The binder covers a largely helical surface of an actinomycete thymidylate kinase, where aromatic and aliphatic side chains lie among small polar ones. The starting design, a 76-residue minibinder, meets this surface through its first three helices. All structures and effects described here are computed, and none has been confirmed by experiment.

Target sequence: MTGRFVALEGIDGVGKTTLAGRVADLTYEQWLAGEGREPPGVVFVSRRARSGTSPFAATLMEHLAQMLWHSGDSRDLEPAFWVTLQASWFTAHSTCVIGPVLDSGHDVVVDGWYYKFWSKLLGQGFRRDDLETVFAGVREPDRVILLDADVAAVFDRRADFRPTELGLHAGYRGLDRDSFIDYQGRGLTVLREMARGLGWTTLTVTAGETVPETADYARTALRKALHRYA

Starting binder: DFRRRILILLVLLQVLIALGFAFEKKRRGEFNEEDEEIFSQESVEDFVSKVDFPDDDDLDEVLSIVREIFEVYRSL

Folding the sequences together gives this model.
Amino acid sequence: MTGRFVALEGIDGVGKTTLAGRVADLTYEQWLAGEGREPPGVVFVSRRARSGTSPFAATLMEHLAQMLWHSGDSRDLEPAFWVTLQASWFTAHSTCVIGPVLDSGHDVVVDGWYYKFWSKLLGQGFRRDDLETVFAGVREPDRVILLDADVAAVFDRRADFRPTELGLHAGYRGLDRDSFIDYQGRGLTVLREMARGLGWTTLTVTAGETVPETADYARTALRKALHRYA
Amino acid sequence: DFRRRILILLVLLQVLIALGFAFEKKRRGEFNEEDEEIFSQESVEDFVSKVDFPDDDDLDEVLSIVREIFEVYRSL
Repeated sequence: MTGRFVALEGIDGVGKTTLAGRVADLTYEQWLAGEGREPPGVVFVSRRARSGTSPFAATLMEHLAQMLWHSGDSRDLEPAFWVTLQASWFTAHSTCVIGPVLDSGHDVVVDGWYYKFWSKLLGQGFRRDDLETVFAGVREPDRVILLDADVAAVFDRRADFRPTELGLHAGYRGLDRDSFIDYQGRGLTVLREMARGLGWTTLTVTAGETVPETADYARTALRKALHRYA
Repeated sequence: DFRRRILILLVLLQVLIALGFAFEKKRRGEFNEEDEEIFSQESVEDFVSKVDFPDDDDLDEVLSIVREIFEVYRSL
């Protein structure tokens, strides 16, 4: 029986990666090593993981990552070029990272998928139909869980953030609490709109919750999302 | 179907990106025995075969093109 695929979405700092790790039974690395529990146990697969089962795909994904995230800003190439490279990344990840885990009968949780990227493209005027066509080979999650939180509370809860999380590439003069709230708040607004339009599950993350408490709520939401009536 | 053709082109682009890097590595004299395995026709065909094509004819078309690429390459 093929496993089910769940994506966690949310703004930077909300705890996607930490919660994915806490709700899963094992990591992708543990699954590769054969340490996994019997299916349908939940495997945490990072959205940035490269294939551990296909050396060709691992090499391809390494080079895609270099072009996408380490080549610097190039304004000489149209946004459609970058969309193609992003779709290539997600297609390779679907085929050679998430796919094998699901085919083994394990469920997958991922710490973000392509929806934030799509929200930027839609804001730039890309048509939804065109994006669906380009991403046709990308595996769609069975469920998406939006981690919804007050943006100011997210900032105030953490000790520090990277410049990119504060909006470095978005044109802010200062990289501070105000830039974080505006930058991440705009992103959250779009994610909320996607959640309503696409029928996502929303999990409210409150400022007074401890990490274990939030993980308990996330685990419950995950179990509901993974409900397995055939 | 127009969507089917886009997926075919996307997968071929992935193959060409990877093979382009392999070719550049060969030109710099940095292509080793491990690279021979990774970028072999078998490895590329295995990658392509794992893509979830809606129609088996699309998979066959991509595999046919990959084989032609390797036939040309070997003839050089």

Each candidate is built on the incumbent, the best design up to that point, and compared with it. Substitutions are always in the binder.

The first candidate is Ala18Glu/Phe47Asp. Ala18 rests against the target's Phe56, while Phe47 lies across the target's Phe56, Ala57, Leu60 and Cys96. The pair ranks worse and yields no reliable model of the complex. Two carboxylates are probably costly to bury against this nonpolar patch, although their effects cannot be separated.

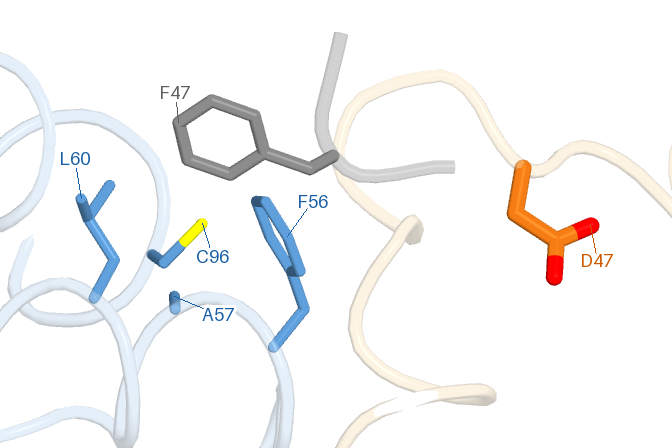
Phe47Asp, overlaid on the earlier design's pose near Phe56, Ala57, Leu60 and Cys96, with the old side chain gray, the new one orange and target residues blue. Dashes in these pictures mark polar contacts in a single prediction; the description keeps to bonds found in a majority of the models.

Ala18Phe replaces the methyl group facing the target's Phe56 with an aromatic ring. The result is a predicted loss, again without a dependable binding pose. The ring is nonpolar like its surroundings, so lack of room is the likelier cause.

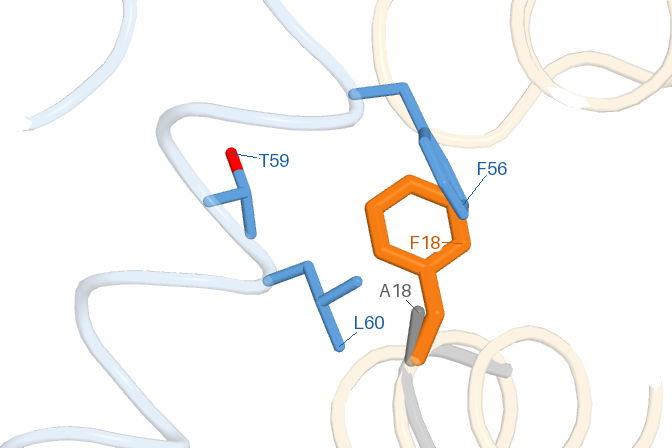
Ala18Phe beside the target's Phe56, Thr59 and Leu60.

Val51Phe alters a loop residue that only grazes the target's Thr95. This candidate ranks far better and becomes the incumbent. Phe51 lies against both Thr91 and Thr95 of the target, and elsewhere the binder's Phe2 reaches Thr133 and its Ala18 reaches Leu60. The longer side chain seems to cover threonine surface that valine leaves open.

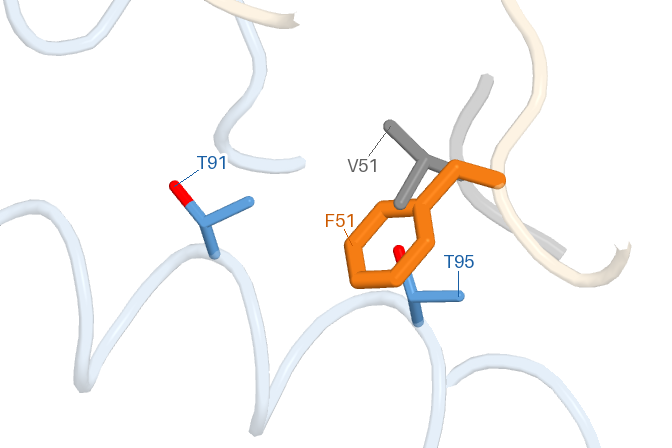
Val51Phe with the target's Thr91 and Thr95.

Leu7Lys puts a charge in helix 1, where leucine lightly contacts the target's Thr91 and Gly137. A large predicted loss follows, and the binder can no longer be placed with confidence. Despite its light contact, this position may be too enclosed for a charged group.

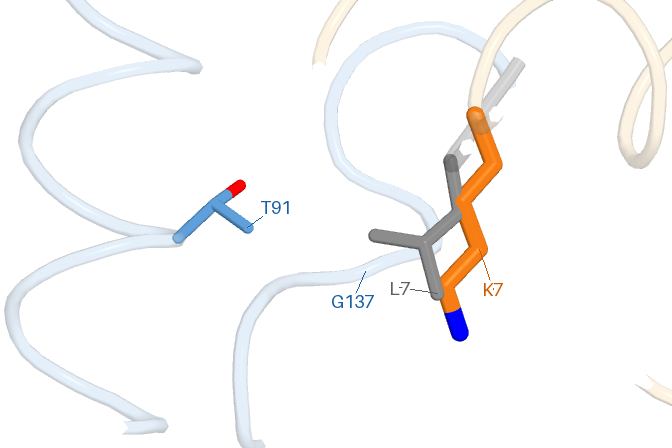
Leu7Lys near the target's Thr91 and Gly137.

Lys50Ser shortens a helix 3 residue that brushes the target's Ser54, Thr95 and Cys96. It ranks far worse. Ser50 stays marginally in touch with Thr95 and Cys96, and the binder's Arg3 picks up Ala136. Such small contact changes do not explain the size of the loss.

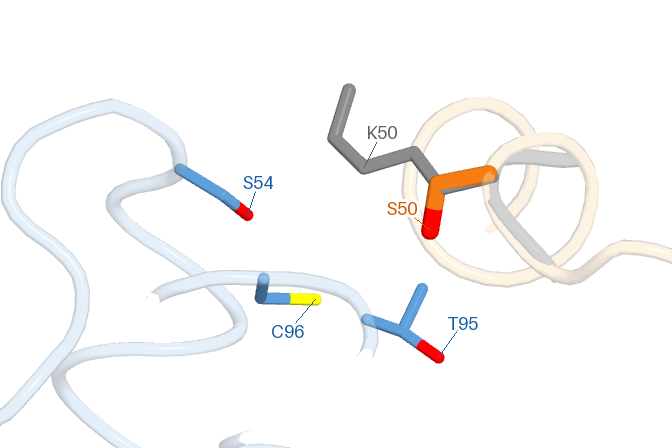
Lys50Ser with the target's Ser54, Thr95 and Cys96.

Leu7Lys/Glu36Arg combines the substitution beside the target's Thr91 and Gly137 with a charge reversal at a helix 2 residue that has no consistent target contact. The predicted loss is large, and no reliable pose emerges. Lys7 alone is enough to do this, so little can be inferred about Arg36.

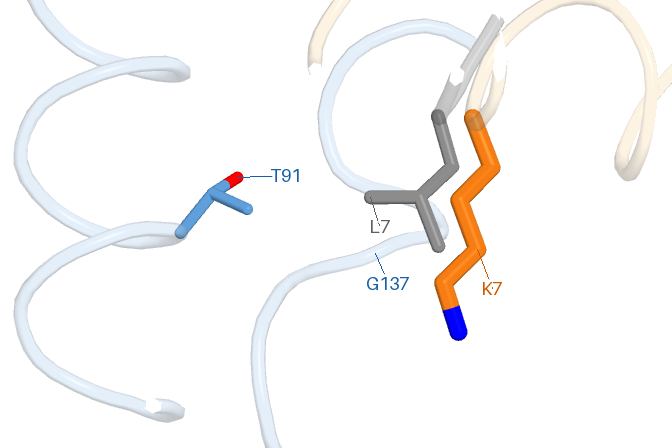
Leu7Lys, from the candidate that also carries Glu36Arg, near the target's Thr91 and Gly137.

In Gln14His/Phe47Ala, the original glutamine sits against the target's Leu60 and Ser88, and the phenylalanine covers the patch around Phe56. The candidate ranks far worse, with its placement uncertain. Removing the ring at 47 would be expected to leave a gap, but a poorly fitting histidine could also contribute.

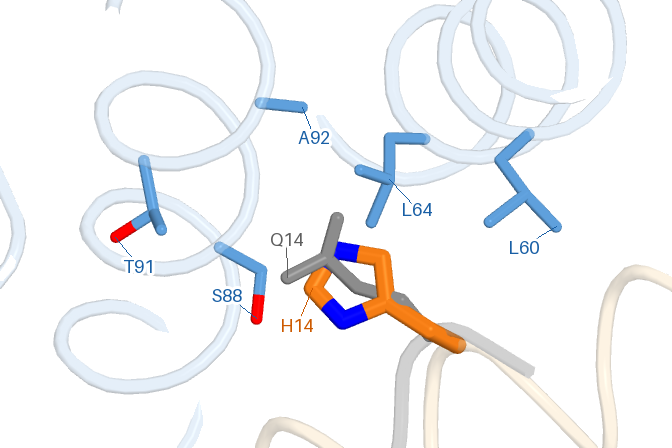
Gln14His among the target's Leu60, Leu64, Ser88, Thr91 and Ala92.

Gln14Leu exchanges the amide next to the target's Leu60 and Ser88 for a nonpolar group of similar size. The ranking is essentially unchanged, and the incumbent stays. Leu14 keeps both contacts, which suggests that filling the space matters more here than polarity.

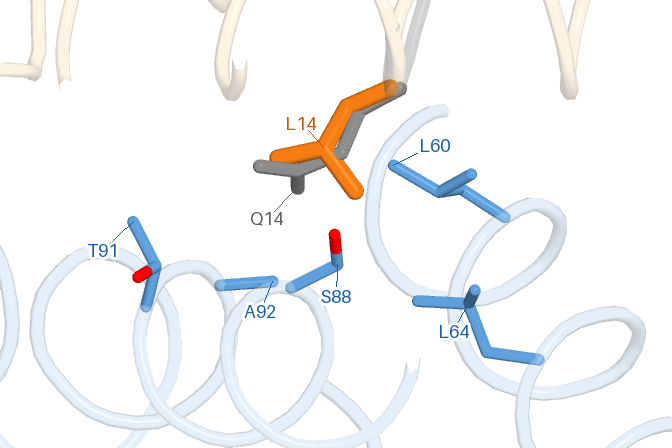
Gln14Leu among the target's Leu60, Leu64, Ser88, Thr91 and Ala92.

Gln14Tyr/Val44Trp enlarges both that glutamine and a helix 3 valine that touches the target's Phe56. The outcome is a large predicted loss, with no trustworthy model of the complex. Either ring, or both, may be too bulky for the space available.

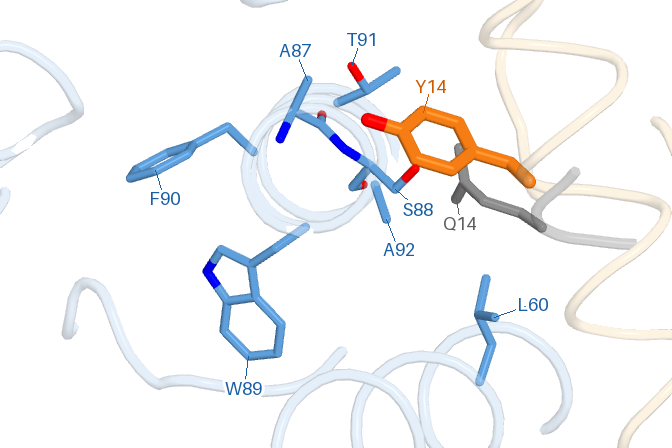
Gln14Tyr, overlaid on the earlier design's pose, with the target's Leu60 and the stretch from Ala87 to Ala92.

Ile6Val removes one carbon from a side chain resting on the target's Thr133 and Val134. It ranks about level with the incumbent and is not adopted. Valine retains both contacts, so the extra carbon appears dispensable.

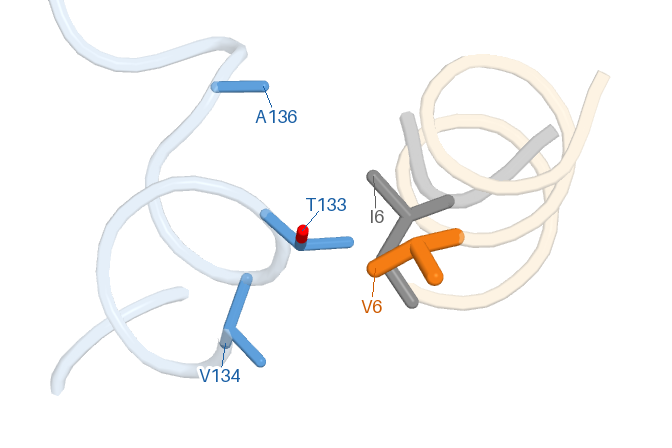
Ile6Val with the target's Thr133, Val134 and Ala136.

Phe39Tyr/Ser49Arg changes a helix 2 ring lying against the target's Phe56 and Thr59, together with a serine that makes no lasting target contact. The pair brings a predicted gain and becomes the incumbent. Tyr39 keeps both contacts and adds a hydrogen bond to the target's His63, while Arg49 remains unengaged. Elsewhere, the binder's Arg3 trades its salt bridge with Glu132 for contact with Ala136, and its Phe2 leaves Thr133. The new hydrogen bond is a plausible source of the gain, but neither substitution is tested alone.

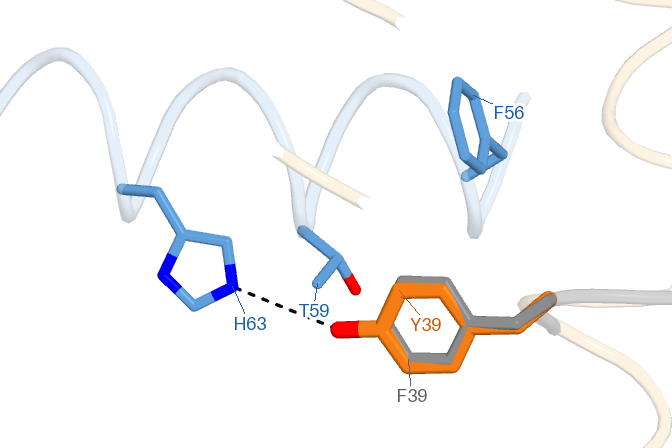
Phe39Tyr with the target's Phe56, Thr59 and His63.

Leu9Gln/Ala22Gly alters two helix 1 residues, neither in regular contact with the target. This candidate ranks worse. The new residues make no steady contacts either, yet the binder's Tyr39 loses its contact with Phe56 and its hydrogen bond to His63. The effect may pass through the binder's fold, since glycine tends to weaken helices and glutamine could disturb internal packing.

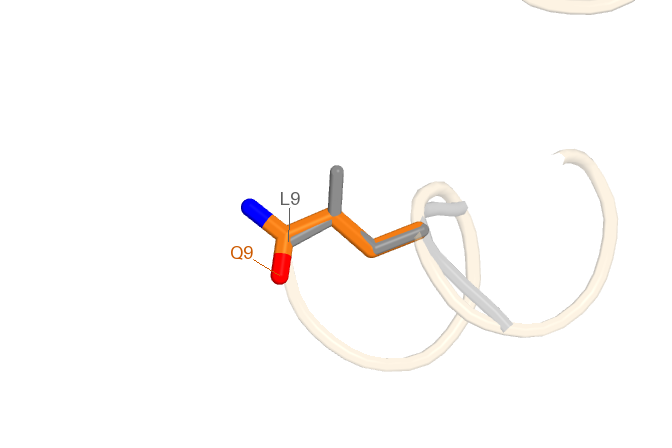
Leu9Gln, with no target residue close enough to be drawn.

Gln14Leu is next applied to the Tyr39/Arg49 incumbent, again replacing the glutamine against the target's Leu60 and Ser88. There is no appreciable predicted change, and it is not carried forward. Leucine holds the same two contacts, and the binder's Phe2 returns to Thr133. The amide again appears optional.

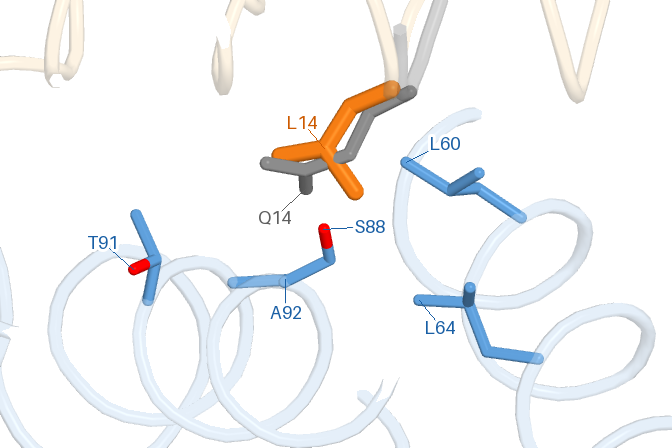
Gln14Leu in the Tyr39/Arg49 background, with the target's Leu60, Leu64, Ser88, Thr91 and Ala92.

Val44Ile adds one carbon to the side chain touching the target's Phe56. The effect is neutral, leaving the incumbent in place. Ile44 keeps that contact while others shift: the binder's Ile38 gains Thr59 and its Arg3 hydrogen-bonds to Thr133, but Arg3 loses Ala136, Ile17 loses Leu60 and Tyr39 loses Phe56. A modest enlargement seems to be accommodated without net benefit.

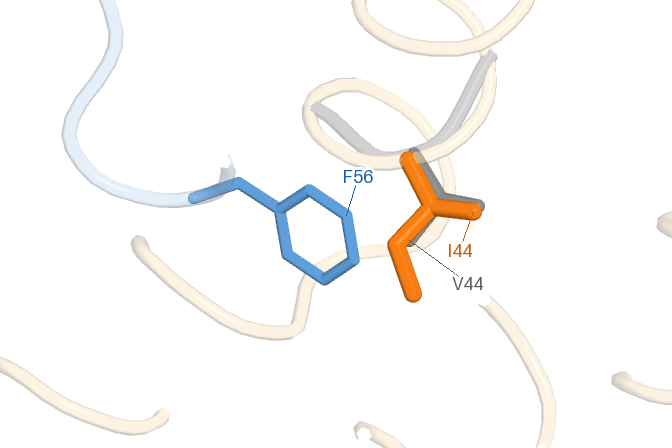
Val44Ile beside the target's Phe56.

Leu10Thr replaces a helix 1 leucine that sits against the target's Ala87. It ranks far worse. Thr10 contacts the target's Thr91 instead. Being shorter, partly polar and less suited to a helix, threonine probably cannot reproduce the nonpolar fit of leucine.

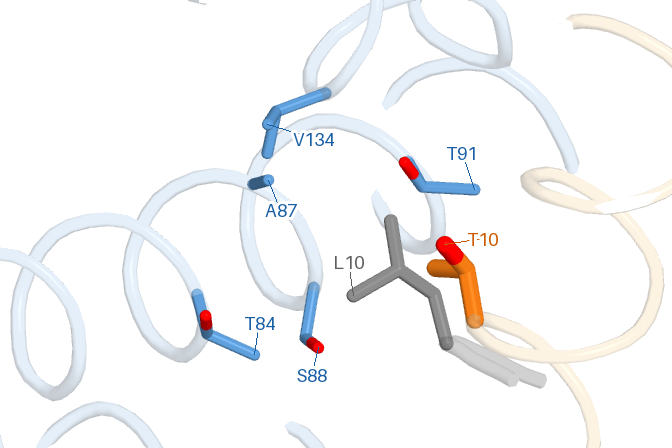
Leu10Thr among the target's Thr84, Ala87, Ser88, Thr91 and Val134.

Leu7Lys/Val44Ile changes the leucine that skims the target's Thr91 and Gly137 and the valine on its Phe56. The predicted loss is large. Lys7 has no persistent target contact, while Ile44 stays on Phe56. The binder's Tyr39 loses Phe56, though its Phe2 regains Thr133 and its Arg3 the Glu132 salt bridge. Because Val44Ile alone is neutral in this background, the lysine is the likely cause.

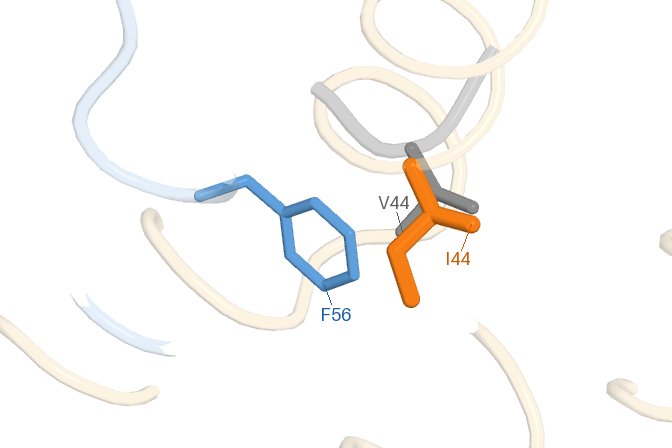
Val44Ile, from the candidate that also carries Leu7Lys, beside the target's Phe56.

Phe21Tyr/Phe47Tyr adds a hydroxyl to each of two rings, one against the target's His63 and the other over its Phe56, Ala57, Leu60 and Cys96. The candidate ranks better and becomes the incumbent. Both tyrosines preserve those contacts. The binder's Gln14 gains a hydrogen bond to Thr91 and its Arg3 recovers the salt bridge with Glu132, while Ile17 loses Leu60 and Tyr39 loses Phe56. Neither hydroxyl shows a hydrogen bond to the target, so the gain may reflect a small change in how the binder sits, and it cannot be assigned to either substitution.

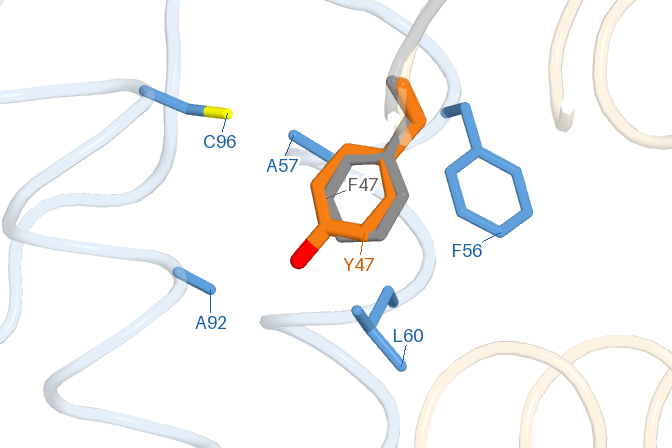
Phe47Tyr with the target's Phe56, Ala57, Leu60, Ala92 and Cys96.

This incumbent, carrying Phe21Tyr/Phe39Tyr/Phe47Tyr/Ser49Arg/Val51Phe, is the best design overall. It ranks far better than the starting binder, and its interface is predicted with confidence.

Final binder: DFRRRILILLVLLQVLIALGYAFEKKRRGEFNEEDEEIYSQESVEDYVRKFDFPDDDDLDEVLSIVREIFEVYRSL

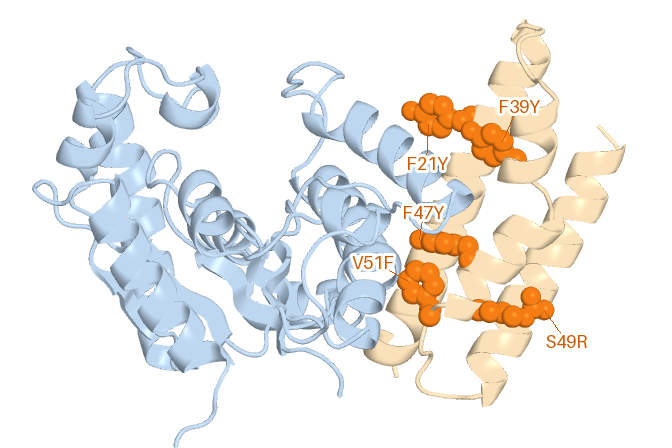
The final complex, with the target pale blue, the binder pale orange and the side chains that differ from the start shown as orange spheres.

Against this target, the predictions favor aromatic and aliphatic side chains matched in size to the space available. Binder position 51 benefits from phenylalanine over the target's Thr91 and Thr95, the only gain traced to a single substitution. The patch around the target's Phe56 and Leu60 is best served by a ring at 47, alanine at 18 and valine or isoleucine at 44. Tyrosines at 21 and 39 suit the target's His63, although each arrives with a second substitution. Along helix 1, the predictions favor leucine at 7 and 10, and accept isoleucine or valine at 6 and glutamine or leucine at 14. Lysine at 50 is worth retaining, for reasons its contacts leave unclear.

The predictions disfavor lysine at 7, threonine at 10, phenylalanine at 18 and serine at 50. On the weaker evidence of paired substitutions, they also argue against acidic groups facing the target's Phe56, removal of the ring at 47, rings at 14 or 44, and Leu9Gln/Ala22Gly, even though that pair lies outside the direct interface.